User: What surface of the methionine sulfoxide reductase MsrA does this 65-residue minibinder cover?
Target: MEDGGSASLTPTKFKAKSDKRERAVFAGGCFWGLEYRFRKVDGVTGTAVGYSGGTKSNPTYEDVCSHTTGHAESVMVEFDPASVSYRKLADLFFTEFHNPTTKDRQGPDVGDSYRSVLFYANEAQLKDAKAARAAAQKGLAEPIVTELVSTKTFWPAEEYHQDYINKTGHFLCPIEPPKKSGGG
Starting binder: QIDYEPFFEKMTIEELKFYLKRLEHPYKVLEGKSIEERAKAARIIDSNEEQRRVARRVLRRKLAQ

Structure prediction before any mutation:
């Protein structure tokens, strides 16, 4: 798993069971909200927000907000695999942490930088991602549009973006719930 | 057509003022760009304009309380 420099993760308060760490990268709308949600998961030991999936090197927040770089707002999640599985994180991503059925949008945030992407680091993550997507689709009326993409360079966002919601107390990233299948 | 009002109704006055500043983030007309790129920019500009209009309406209502 590569990043675009030394990524400084913002640690959580979780007391890990082991020294092993795994990393996962997700994009699902405003990265402030997505980071906040992942940070509440037991087993997550650190996070960073940033940009991935596009072509511009060393992008700024302004570059990405132009919606011309191909980058998505993304969250890198570091976790203790003895405490939480990648599959569990993927399940939460698809079912709880964003609406995966809206193309190039998340709620009020319109543009390709807000698109749903799962960046898999290896075949095991890809297998789990496909299984999590298939499971999540069963309850939804509209197709999941999440791109499954092999890991690309992760560019950390500016420091003021890191752990934004906890630092400021402002919760600005609402989720528009996806339409559920009828006929349960 | 996205209904923006429910998103803004959940915000505090301070959060709504901050969000309005985010919607003022520069978006640039992409001169010499493909039809697809211009269409993408136009949708974002239209979305931002509609969001600003709705957010200001919600803000005025909250301030009047």
């Amino acid at each position: 798993m590569e990043d675009g420099g030394s990524a400084s993760l913002t640690p959580t308060k979780f007391k890990a069971k082991s020294d092993k760490r795994e990393r996962a990268v997700f994009a699902g709308g405003c990265f402030w909200g997505l980071e906040y949600r992942f940070r509440k998961v037991d087993g997550v030991t650190g996070t960073a927000v940033g940009y991935s999936g596009g072509t511009k090197s060393n992008p700024t927040y302004e570059d990405v907000c132009s919606h011309t770089t191909g980058h998505a707002e993304s969250v890198m999640v570091e976790f203790d695999p003895a405490s939480v599985s990648y599959r569990k994180l993927a399940d939460l991503f698809f079912t709880e942490f964003h609406n995966p059925t809206t193309k190039d949008r998340q709620g009020p945030d319109v543009g390709d930088s807000y698109r749903s992407v799962l960046f898999y680091a290896n075949e095991a993550q890809l297998k789990d991602a496909k299984a999590a997507r298939a499971a999540a689709q069963k309850g939804l009326a509209e197709p999941i549009v999440t791109e499954l993409v092999s890991t690309k360079t992760f560019w950390p966002a500016e420091e003021y973006h890191q752990d934004y919601i906890n630092k400021t107390g402002h919760f600005l990233c609402p989720i528009e719930p996806p339409k559920k299948s009828g006929g349960g | 057509q996205i209904d923006y009002e429910p998103f803004f109704e959940k915000m505090t006055i301070e959060e709504l003022k901050f969000y309005l500043k985010r919607l003022e983030h520069p978006y640039k007309v992409l001169e010499g760009k493909s039809i697809e790129e211009r269409a993408k920019a136009a949708r974002i500009i239209d979305s931002n304009e509609e969001q600003r209009r709705v957010a200001r309406r919600v803000l005025r209502r909250k301030l009047a309380q």

Advisor: Mostly loops, around the target's H67, P108 to G111 and H170 to P174, plus helical residues including W32, Y61 and E62. All structures and effects here are computed, not measured. Each variant mutates the best binder so far, called the reference.

User: Does R22K favour predicted binding or disfavour it?

Advisor: Neither, it seems, so the reference stays. In binder helix 2, arginine rests against target W32, whereas lysine forms a salt bridge with target D109, apparently an even trade.

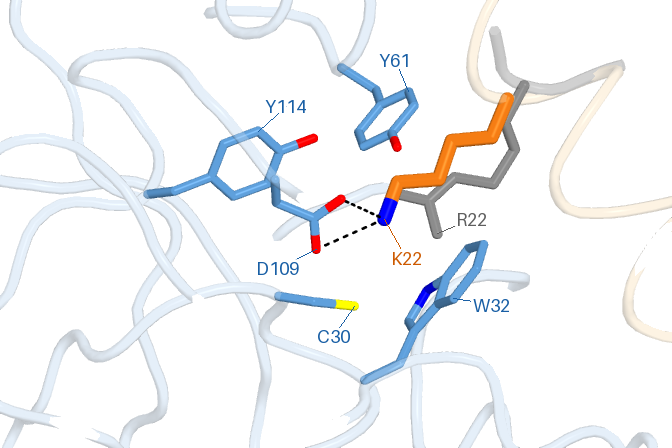
R22K near target W32 and D109, with the old side chain gray, the new one orange and target residues blue. Only one of the repeated predictions is pictured each time, with dashes for its possible hydrogen bonds; only those that persist from model to model count as bonds in the text.

User: Is it correct that P26Q+A41L outperforms the reference?

Advisor: Yes, by a wide predicted margin, and it becomes the reference. Neither original residue has a steady target contact. Now Q26 in helix 2 hydrogen-bonds to target H67, and L41 in helix 3 leans against that histidine. Removing a helical proline may also help, but the contributions cannot be separated.

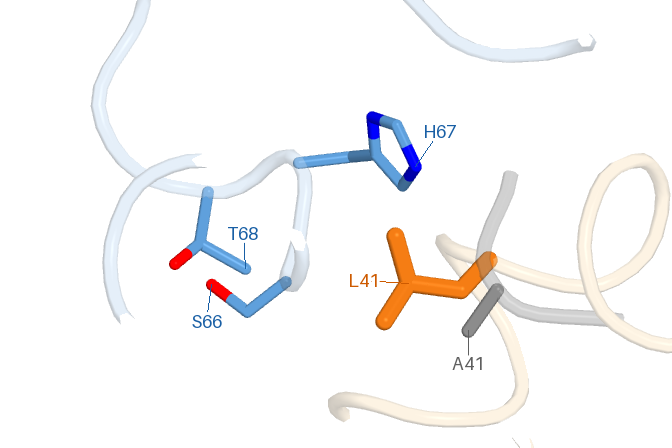
A41L beside target S66, H67 and T68.

User: Would F18E+V29I+Q51E likely compromise the hold on the target?

Advisor: Yes, severely, in the prediction. In the reference, F18 contacts target W32 and L172, V29 grazes target E62, and Q51 hydrogen-bonds to target P108's backbone. The variant has no reliable placement, so its contacts are unknown, though a charge among hydrophobic groups at 18 is plausibly costly.

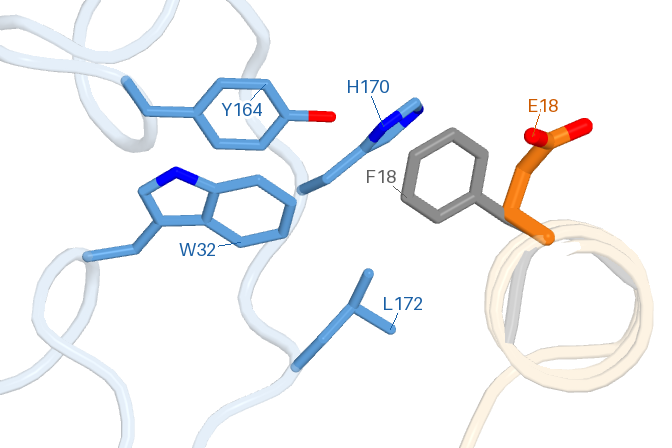
F18E laid onto the reference pose, near target W32 and L172.

User: Is predicted binding diminished in M11G+R22E+K33R?

Advisor: Yes, greatly. Loop residue 11 loses its faint contact with target L172, and E22 leaves target W32, only brushing Y61. R33 gains a hydrogen bond to target S66, but a flexible glycine and an acid near target D109 may outweigh it.

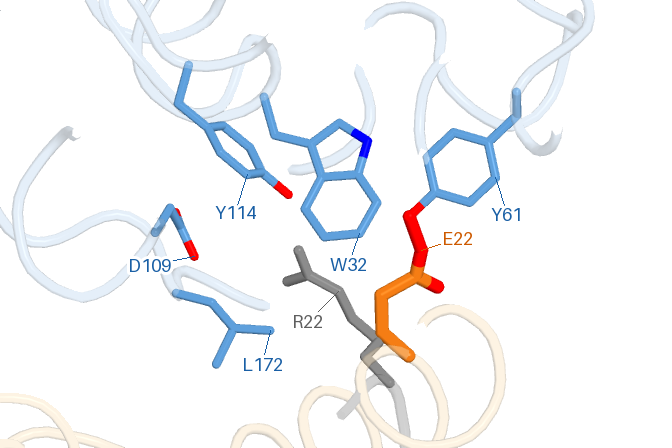
R22E among target W32, Y61 and D109.

User: Assume Y19M+I44N is introduced. Is binding predicted to drop?

Advisor: Yes, steeply. Position 19 loses its hydrogen bond to target D109. In helix 3, I44 covers target H67, V110 and G111, while asparagine hydrogen-bonds to H67 and V110's backbone. Those bonds may not repay the loss of hydrophobic cover.

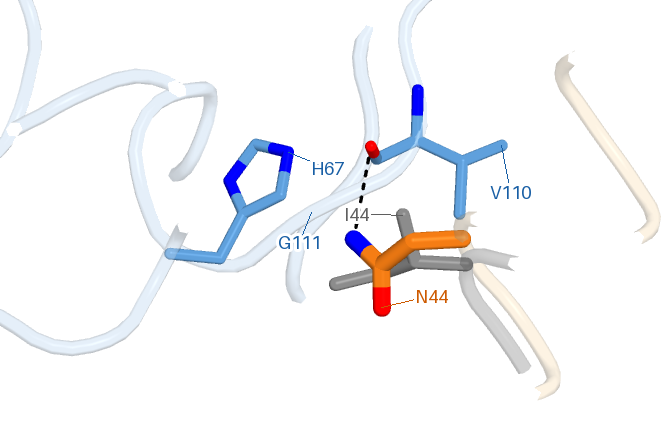
I44N beside target H67, V110 and G111.

User: Does E31M help or hurt predicted binding?

Advisor: Neither, apparently, and it is not kept. At this helix 2 position, neither side chain steadily touches the target.

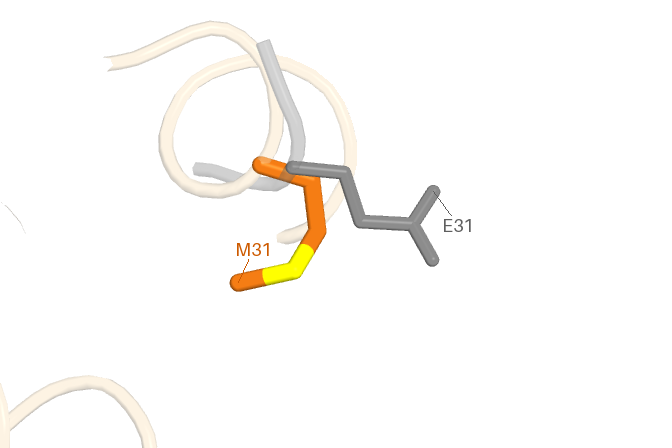
E31M, with no target residue close enough to draw.

User: Is F7I+R22N+V29L expected to outperform the reference?

Advisor: No, it is predicted to fall far short. In helix 1, F7 spans target G107, P108, P174 and E176, but isoleucine reaches only the prolines. N22 hardly reaches target W32, while L29 sits more closely against target E62. Shrinking 7 and 22 plausibly leaves gaps.

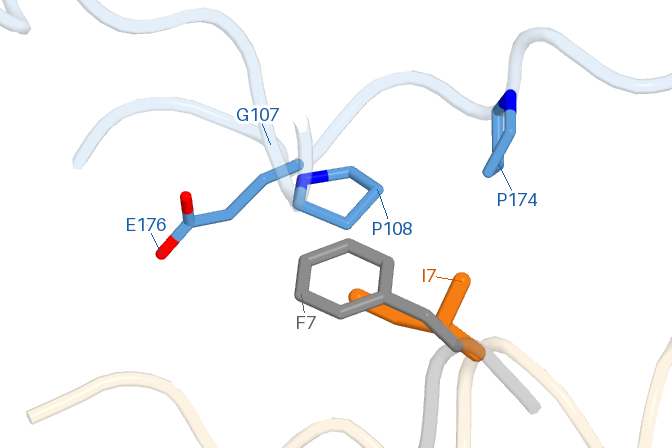
F7I beside target G107, P108, P174 and E176.

User: Would E15R likely weaken the hold?

Advisor: Yes, the modelled hold loosens. In helix 2, E15 lies against target L172; arginine instead contacts target F171 and hydrogen-bonds to its backbone. These contacts don't explain the decline.

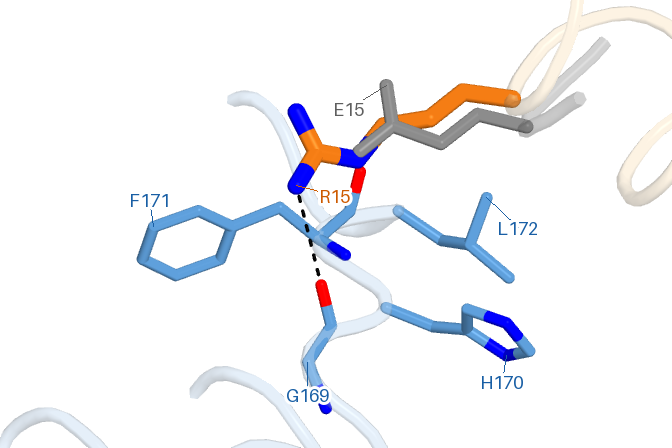
E15R near target H170, F171 and L172.

User: Is predicted binding diminished with F18I?

Advisor: No, it is greatly enhanced, making this the reference. Phenylalanine touches target W32 and L172, isoleucine H170 and L172. Binder R22 leaves W32 for a salt bridge with target D109, and binder Q26 hydrogen-bonds to target Y61. The smaller hydrophobic side chain may let helix 2 settle better.

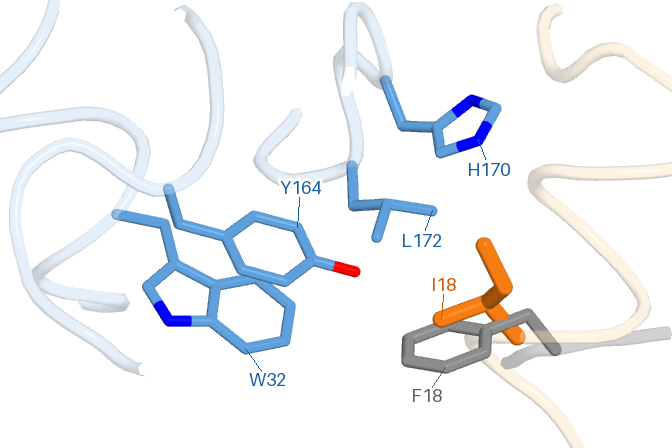
F18I among target W32, H170 and L172.

User: Suppose G32K is introduced. Is binding predicted to drop?

Advisor: Yes, sharply, although neither residue steadily touches the target. Contacts shift elsewhere, with binder E15 losing target F171 and binder I44 losing target H67. Glycine here, at the end of helix 2, may permit a turn that lysine strains.

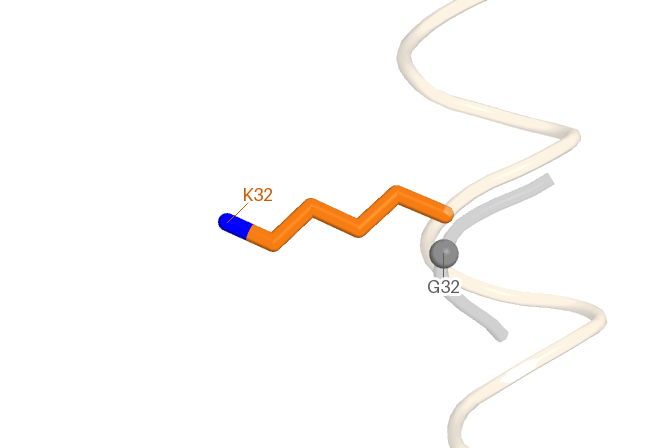
G32K, with no target residue within drawing range.

User: Does Y19Q+H25F+K33Q favour or disfavour predicted binding?

Advisor: It favours it and becomes the reference. H25 hydrogen-bonds to target E62, whereas phenylalanine spreads across Y61, E62 and C65. Q19 gives up the hydrogen bond to target D109, Q33 remains peripheral, and binder R22 regains target W32. The broader aromatic contact is a plausible cause, though it is not isolated.

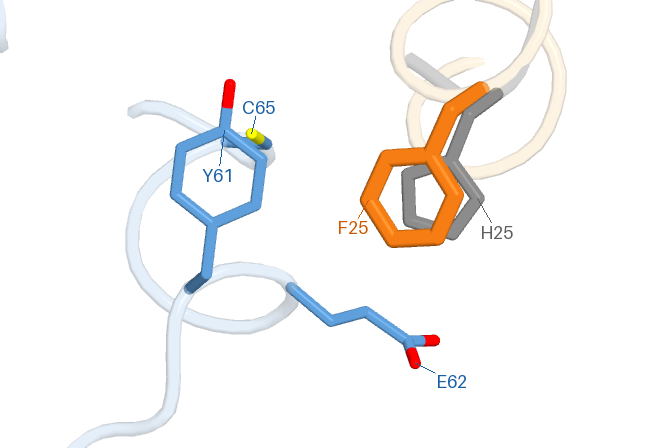
H25F beside target Y61, E62 and C65.

User: Is it fair to say E14H+E15Y+L30N outperforms the reference?

Advisor: No, it is predicted to do far worse. Position 14 loses target H170. Y15 still touches target H170 and F171 but lacks glutamate's hydrogen bond to the F171 backbone, and position 30 stays marginal. Binder I18 also loses target L172, suggesting a poorer grip on this loop.

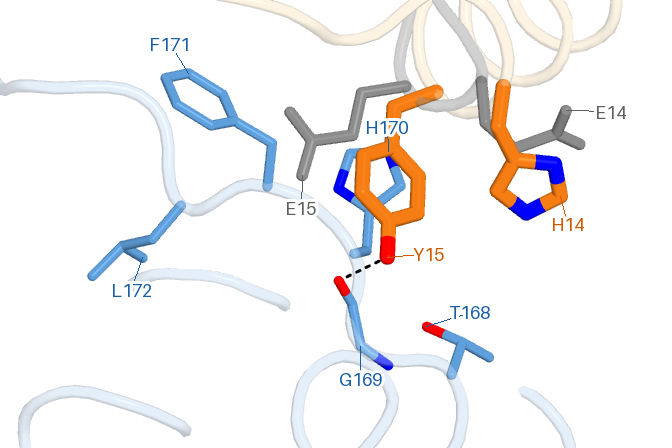
E15Y and E14H near target H170, F171 and L172.

User: Would I18L+R22F likely compromise the hold?

Advisor: Yes, it is predicted to weaken. L18 keeps target H170 but loses L172. F22 contacts target Y61, giving up arginine's W32 contact and D109 salt bridge. Either loss could matter.

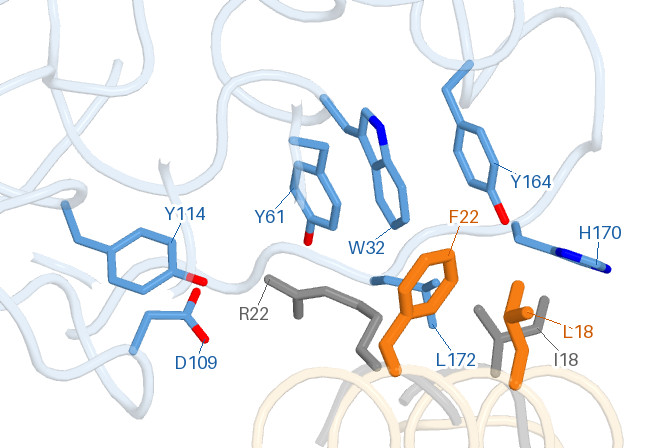
R22F and I18L near target W32, Y61, D109 and L172.

User: Is predicted binding diminished in F7W+E15Q+R43K?

Advisor: Yes. W7 keeps phenylalanine's contacts and adds target I175, while Q15 retains the hydrogen bond to target F171's backbone but shifts its side-chain contact from F171 to L172. In helix 3, K43 loses arginine's contact with target V110, along with its proximity to the like-charged target R105. No clear cause emerges.

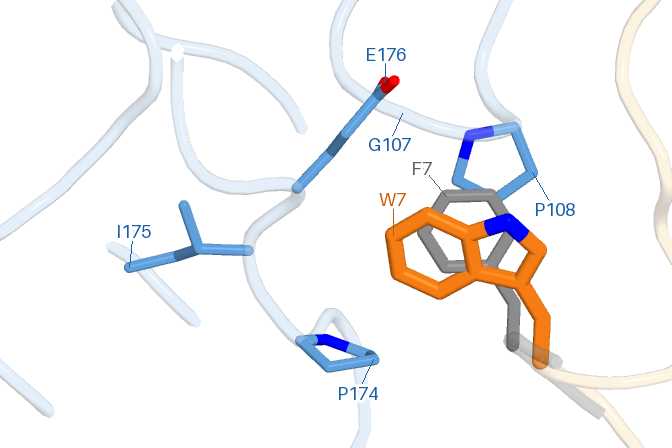
F7W beside target P108, P174 and I175.

User: With I2M+V29A+L30K, is binding predicted to drop?

Advisor: Yes, it is predicted to fall. Position 2 moves from target R105 to G107. V29 touches target E62, C65 and S66, alanine only C65. K30, unlike the marginal leucine, hydrogen-bonds to target C65's backbone and rests against H67, perhaps too little compensation.

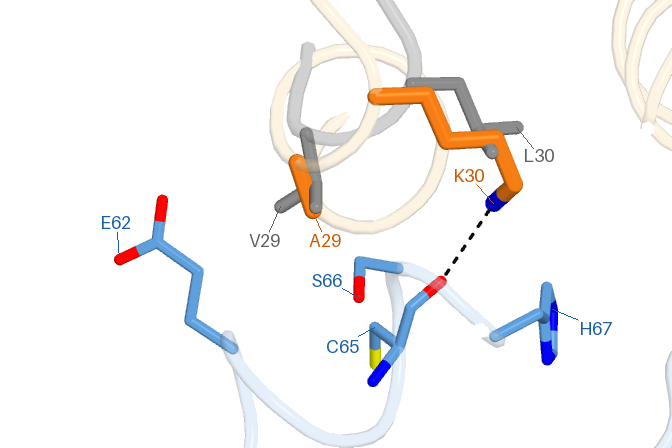
V29A and L30K near target E62, C65, S66 and H67.

User: Does Y4F+E14D favour predicted binding or disfavour it?

Advisor: Neither, it seems, so the reference stands. Either ring at position 4 meets target P108, suggesting the hydroxyl is dispensable. The shorter D14 only skims target H170, which E14 contacts fully, at little apparent cost.

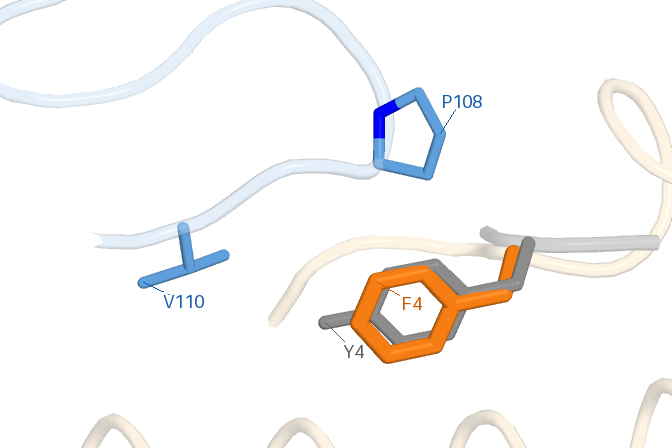
Y4F beside target P108 and V110.

User: Which design comes out best?

Advisor: The one carrying F18I+Y19Q+H25F+P26Q+K33Q+A41L, predicted to bind far better than the start, with a confidently modelled interface.
Final binder: QIDYEPFFEKMTIEELKIQLKRLEFQYKVLEGQSIEERAKLARIIDSNEEQRRVARRVLRRKLAQ

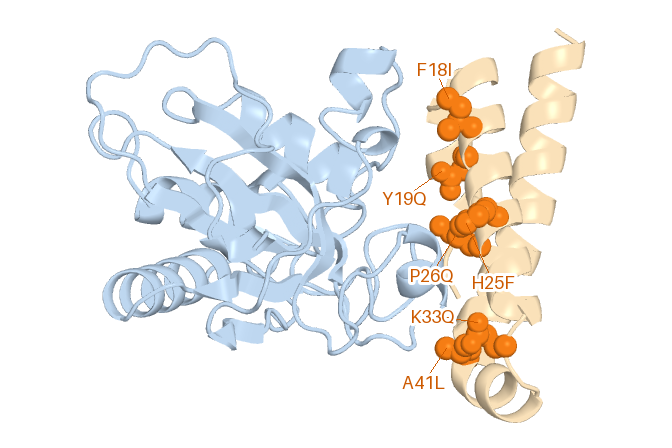
The final complex, with the target pale blue, the binder pale orange and the mutated side chains as orange spheres.

User: What does this target want from a binder?

Advisor: The predictions favour hydrophobic side chains that fit its surface. Clearest is isoleucine rather than phenylalanine at binder position 18, against target H170 and L172. Combined mutations suggest phenylalanine at 7 over target P108 and P174, phenylalanine at 25 and valine at 29 around target E62 and C65, and isoleucine at 44 on target V110.

Among polar residues, they favour glutamate at 15 by target F171's backbone and a long positive side chain at 22 near target D109. Q26 and L41 help as a pair, although L41 has no steady contact in the final model, and Q51 keeps its bond to target P108's backbone.

They disfavour arginine at 15 and lysine replacing glycine at 32 and, less certainly, acids at 18 or 22 and smaller residues at 7, 29 or 44. An added hydrogen bond does not guarantee better predicted binding.